A binder at this site on an Enterobacterales tail fiber assembly protein faced a chemically mixed surface. Its helices set charged side chains beside aliphatic and aromatic ones, and its proline-rich loops offered both nonpolar rings and backbone groups able to hydrogen-bond. The starting binder was a 117-residue nanobody.

Target sequence: MAFFYSPNSNMFFDGSMVDAYKSAGSWPADAKKVSDDVFREYTGTPPSGKVRVSNGKGPEWADIPPPTKEEMVALAENEKAKLISYASEKILPLQDAIDLDMANESEVEQLSAWKRYRVLINRVDVINAPEIKWPEQPK

Starting nanobody: QVQLVESGGGLVQAGDSLRLSCAASGRFVNNYYMGWFRQAPGKERERVASISSSGVVTDYADSVKGRFTISRDNAKRTLYLQMNTLKPEDTAVYYCAAGLSNRGYYWGQGTQVTVSS

All structures were computed, and every outcome reflects a predicted interface rather than a measured affinity. Numbering runs sequentially along each chain, not by an antibody scheme, and residues belong to the nanobody unless assigned to the target. Each step modified the incumbent, the best design up to that point, and was compared with it.

Step 1 introduced S53D/N102A/R103L, and the prediction was, in a word, worse. The variant could not be placed reliably. In CDR3, R103 had formed a salt bridge with target E71 and a hydrogen bond to the backbone of target P65, neither available to a leucine side chain. S53 and N102 had only grazed the target, but the three effects could not be separated.

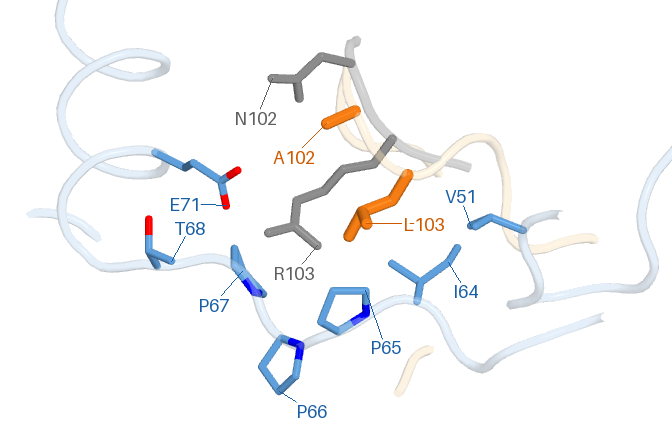
R103L and N102A overlaid on the earlier pose near target P65 and E71, with old side chains gray, new ones orange and target residues blue. Throughout, dashed lines are the polar contacts of just the one model drawn; the description keeps to bonds found in a majority of the models.

The predicted outcome of step 2, N102S/Y105K/Y106V, was a loss of binding. Y105 had shared a backbone hydrogen bond with target G49, and Y106 had rested against target G49 and I64. No dependable pose emerged. Removing two neighboring CDR3 rings may have left this loop contact unsupported.

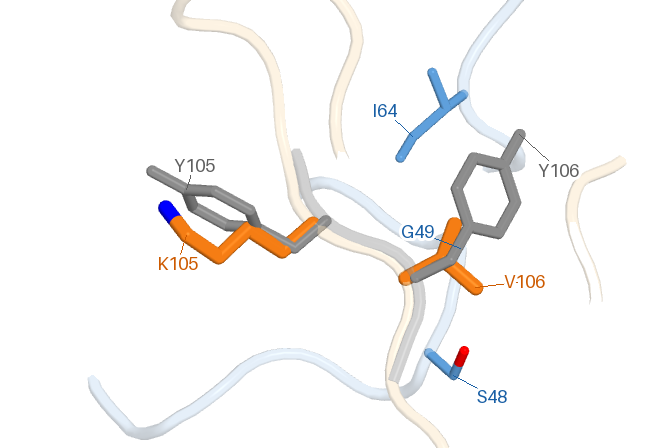
Y105K and Y106V overlaid on the earlier pose beside target S48, G49 and I64.

Under V56G, in step 3, the modelled interface became weaker, and its geometry was uncertain. V56 in CDR2 had packed against target L83, Y86 and Q137. Glycine presumably left this largely nonpolar patch uncovered and made the loop more flexible.

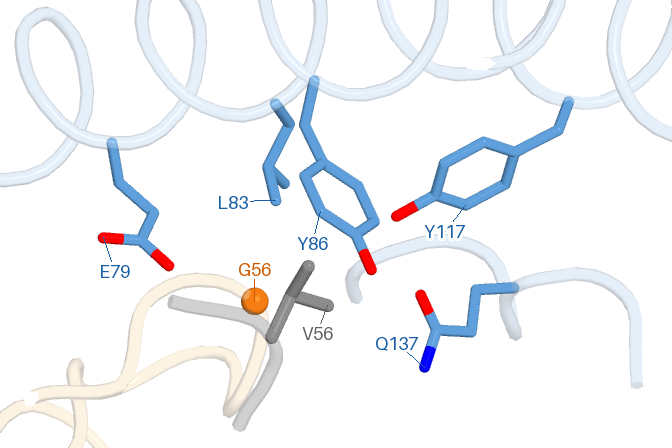
V56G overlaid on the earlier pose near target L83, Y86 and Q137.

Step 4 tested S101E, with a predicted gain of affinity. Neither serine nor glutamate held a steady target contact at this CDR3 position, so the contacts did not explain the gain. The variant became the incumbent.

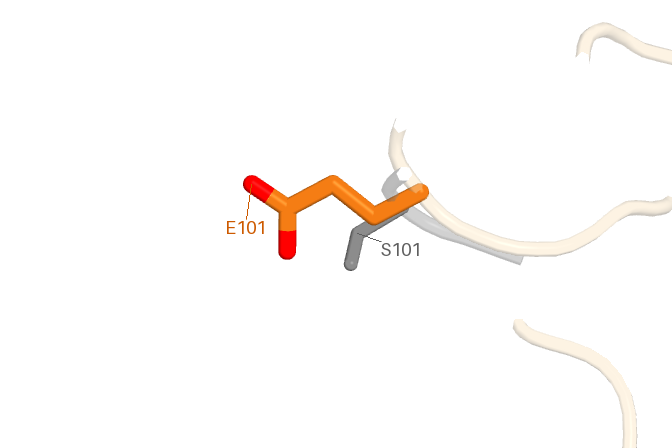
S101E, with no target residue close enough to be drawn.

In step 5, the prediction for V56L placed it below the incumbent. Leucine kept target L83 but lost target Y86 and Q137, and nearby S54 also lost its packing on target L83. The longer side chain, branched farther from the backbone, apparently fitted less well than valine.

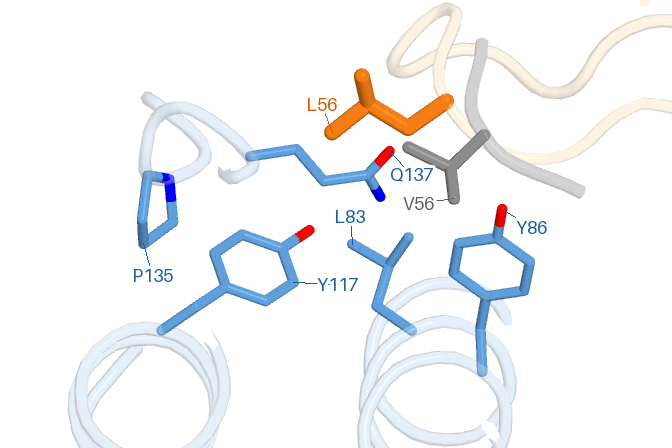
V56L near target L83, Y86 and Q137.

In the S52D/L100R/Y106L variant of step 6, predicted recognition of the target was far poorer, and no reliable pose was found. S52 had hydrogen-bonded to target E79, which aspartate would be expected to repel. L100R put a charge where leucine had met target P67 and L75, and Y106L removed the ring beside target G49 and I64. Any of these could have contributed.

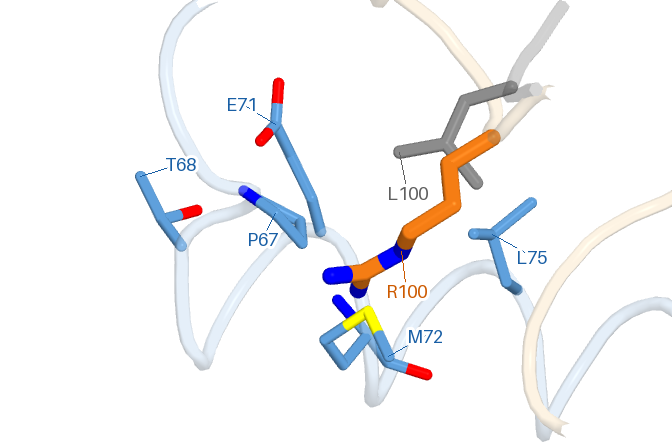
L100R overlaid on the earlier pose near target P67, E71 and L75.

Step 7 took Y106L alone, and the prediction was, in short, far worse. Tyrosine's packing on target G49 and I64 gave way to an unresolved pose, suggesting that hydrophobicity could not substitute for a flat ring. This replacement could by itself account for step 6, leaving the effects of the other two unknown.

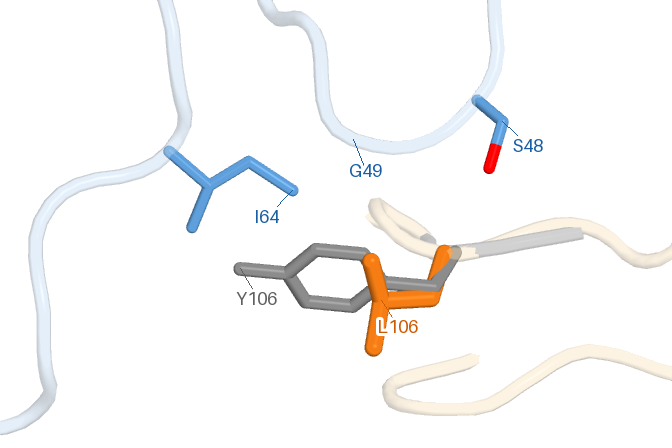
Y106L overlaid on the earlier pose beside target S48, G49 and I64.

The computed outcome of step 8, V57K, was a large loss of binding, with no settled placement on the target. V57 in CDR2 had packed against target K82. A second lysine there plausibly replaced nonpolar contact with charge repulsion.

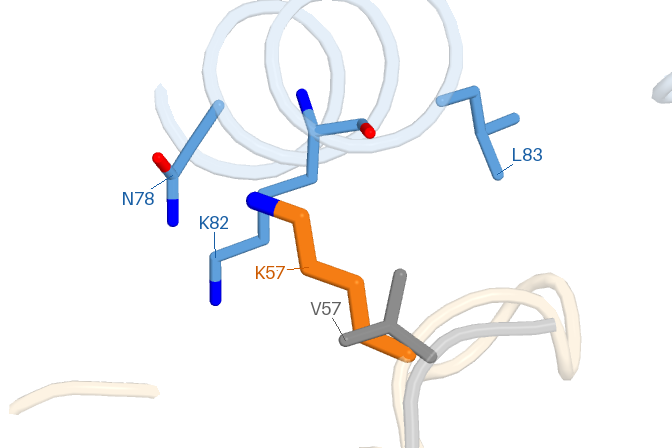
V57K overlaid on the earlier pose near target N78, K82 and L83.

With Y106V in step 9, the predicted interface became weaker. The pose shifted, and valine only brushed target S48 and G49. Y105 lost its backbone hydrogen bond to target G49, W107 its packing on target S48, and S54 its packing on target L83. A new backbone hydrogen bond from S53 to target E79 did not compensate. As with leucine, the result suggested that the ring had helped seat its neighbors.

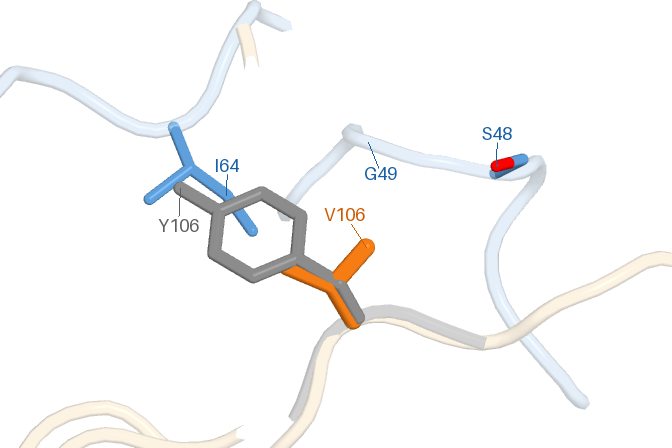
Y106V beside target S48, G49 and I64, with the old binder overlaid on the new pose.

For V56I, in step 10, the prediction was a loss of affinity. Isoleucine retained valine's partners, target L83, Y86 and Q137, so the contacts did not account for the decline. With glycine and leucine also disfavored, the position appeared to demand a close match in size and shape.

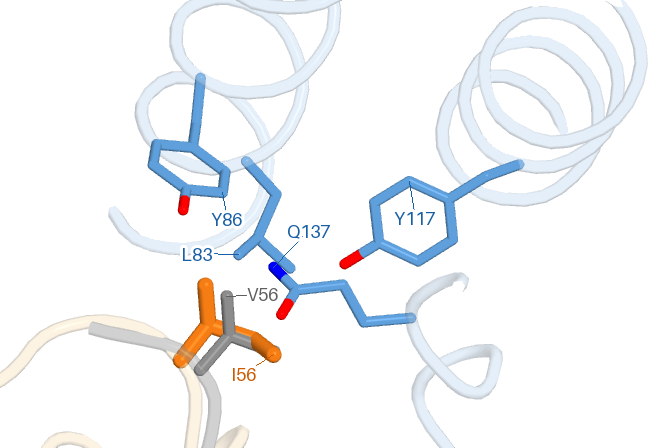
V56I near target L83, Y86 and Q137.

Step 11, S52D/S54N/Y105I, was predicted to fall far below the incumbent and gave no trustworthy pose. Both serines had hydrogen-bonded to target E79, and small hydroxyl donors suit a carboxylate better than another acid does. Y105 had bonded to target G49 through its backbone, which isoleucine might have positioned differently. No single cause was isolated.

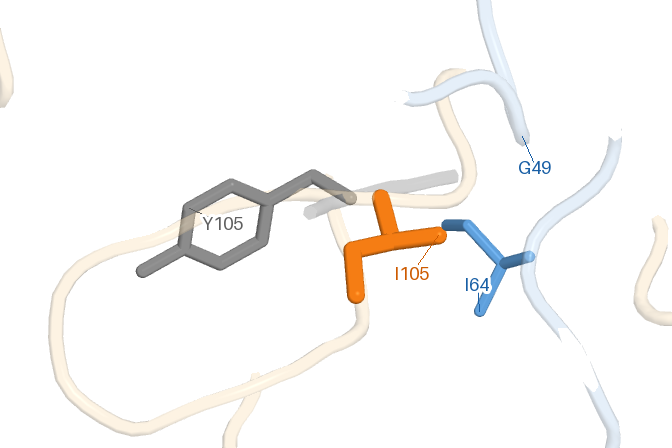
Y105I overlaid on the earlier pose beside target G49 and I64.

In step 12, with S53R, modelled recognition was far poorer and the binding arrangement uncertain. S53 in CDR2 had made only glancing contact with target E79 and W134. Arginine could in principle pair with the glutamate, but may have lacked room. The loss with the S53D-containing variant was also compatible with a preference for a small, neutral residue.

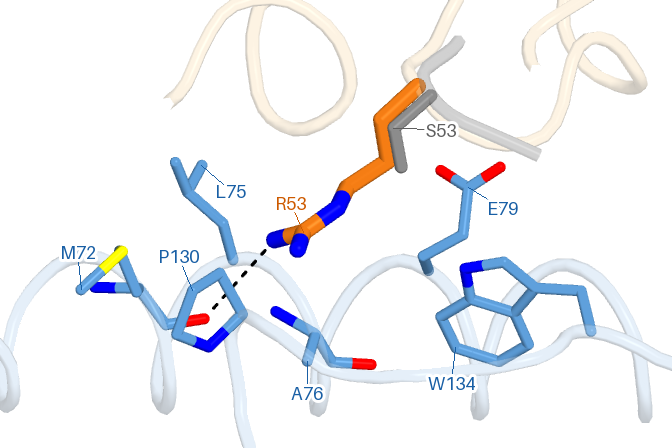
S53R near target L75, E79, P130 and W134.

Step 13 introduced F28Y, and the prediction was, in a word, better. In CDR1, tyrosine packed on target P67, M72 and P130, just as phenylalanine had. The added hydroxyl made no identified bond, leaving the gain unexplained. This variant, which also carried S101E, became the incumbent.

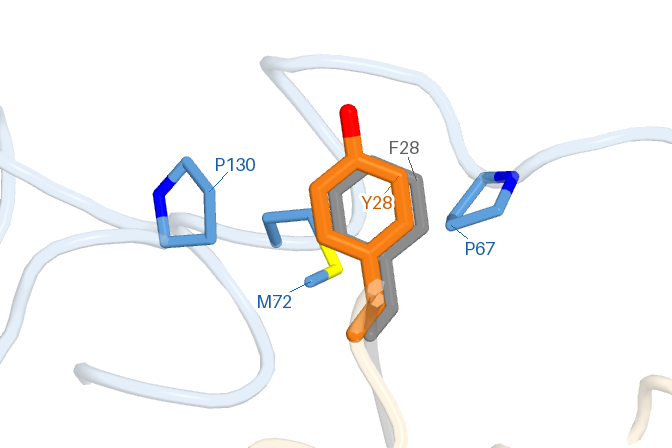
F28Y near target P67, M72 and P130.

The expected outcome of N31S, in step 14, was a loss of binding. N31 in CDR1 had packed on target M72 and P130 and hydrogen-bonded to the latter's backbone. Serine scarcely reached either residue, suggesting that polarity was of little use without asparagine's length.

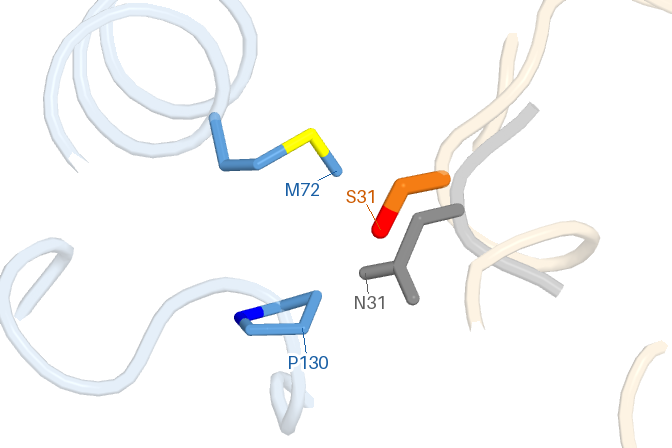
N31S near target M72 and P130.

Under S54T/V57F/G104P, in step 15, the predicted interface became stronger. T54 kept the hydrogen bonds to target E79 and the packing on target W134, but lost target L83. Where valine had met only target K82, F57 spread across target E79, K82, L83 and Y86, as suits a broad ring lying along a helix. P104 only grazed target I64 but may have stiffened CDR3.

The pose also shifted. R27 gained a salt bridge to target E131, and Y28 hydrogen-bonded to and packed on that same glutamate. Y28 left target P67 and M72, and N31 left target M72. No replacement could be credited individually, and all three entered the incumbent.

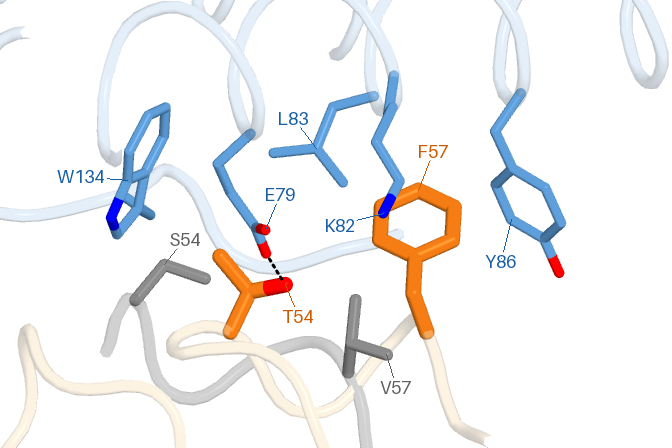
S54T and V57F near target E79, K82, L83, Y86 and W134.

Step 16 tested Y32L/S52N/R103K, with a large predicted loss of affinity. L32 kept target M72 but lost target P67. N52 still hydrogen-bonded to target E79, although F57 no longer packed on it. K103, despite its charge, kept neither of arginine's bonds to target E71 and P65, perhaps because a single amino group could not span both. Target K82 gained a hydrogen bond with Y33 and a salt bridge with E101, but these did not offset the combined losses.

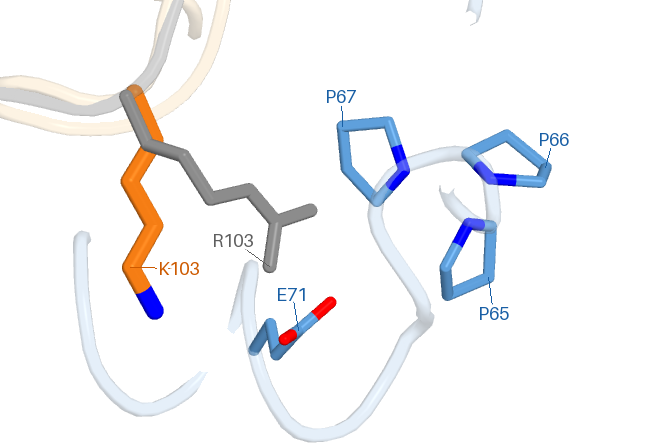
R103K near target P65, P66, P67 and E71.

In step 17, the prediction for R103P placed it below the incumbent. Proline held no steady target contact, forfeiting the bonds to target E71 and P65. The pose shifted, with Y28 regaining target P67 and M72 and N31 regaining target M72, while R27 and Y28 lost target E131. In keeping with the leucine and lysine variants, arginine appeared to act as an anchor, here influencing even the placement of CDR1.

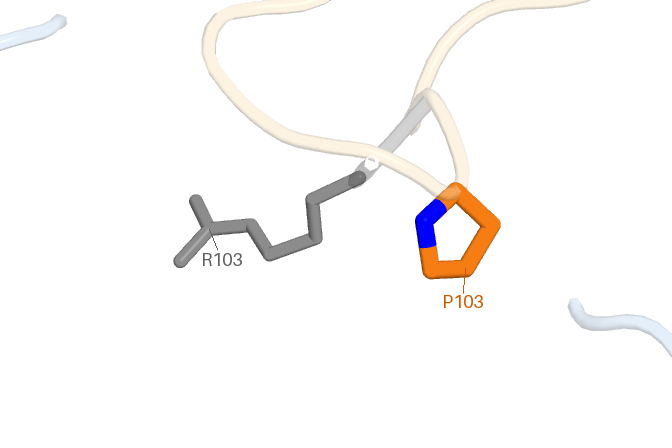
R103P with the old binder overlaid on the new pose and no target residue close enough to be drawn.

The best design overall came from step 15 and carried F28Y/S54T/V57F/S101E/G104P. It was predicted to bind far better than the starting nanobody, with a confidently modelled interface.

Final nanobody: QVQLVESGGGLVQAGDSLRLSCAASGRYVNNYYMGWFRQAPGKERERVASISSTGVFTDYADSVKGRFTISRDNAKRTLYLQMNTLKPEDTAVYYCAAGLENRPYYWGQGTQVTVSS

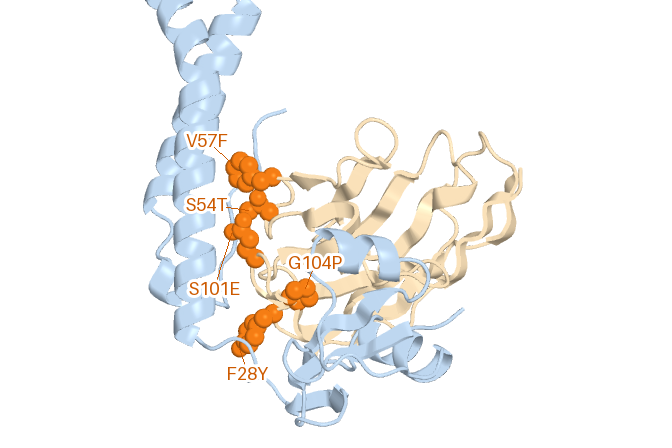
The whole final complex, with the target pale blue, the nanobody pale orange and side chains that differ from the start as orange spheres.

Taken together, the predictions favored a CDR2 with small hydroxyl side chains at 52 and 54 for target E79, valine at 56 for target L83 and Y86, and an aromatic ring at 57, although T54 and F57 were tested only in combination. In CDR1, they favored tyrosine at 28 and asparagine at 31 against target P130, with R27 and Y28 engaging target E131. In CDR3, they favored arginine at 103 to bridge target E71 and P65, and glutamate at 101 for reasons that remained unclear. Tyrosine was preferred at 106, although in the final pose it was Y105 that covered target G49 and I64 to P67. Framework residues Q39, E44, R45, Y95 and W107, never varied, met the target between F39 and S48.

The predictions disfavored arginine at 53, lysine at 57, aliphatic side chains at 106, a shorter side chain at 31 and removal of R103. Acid at 52 was also suspect, though never tested alone. Even a conservative replacement could cost predicted affinity, as at 56, where one extra carbon was enough.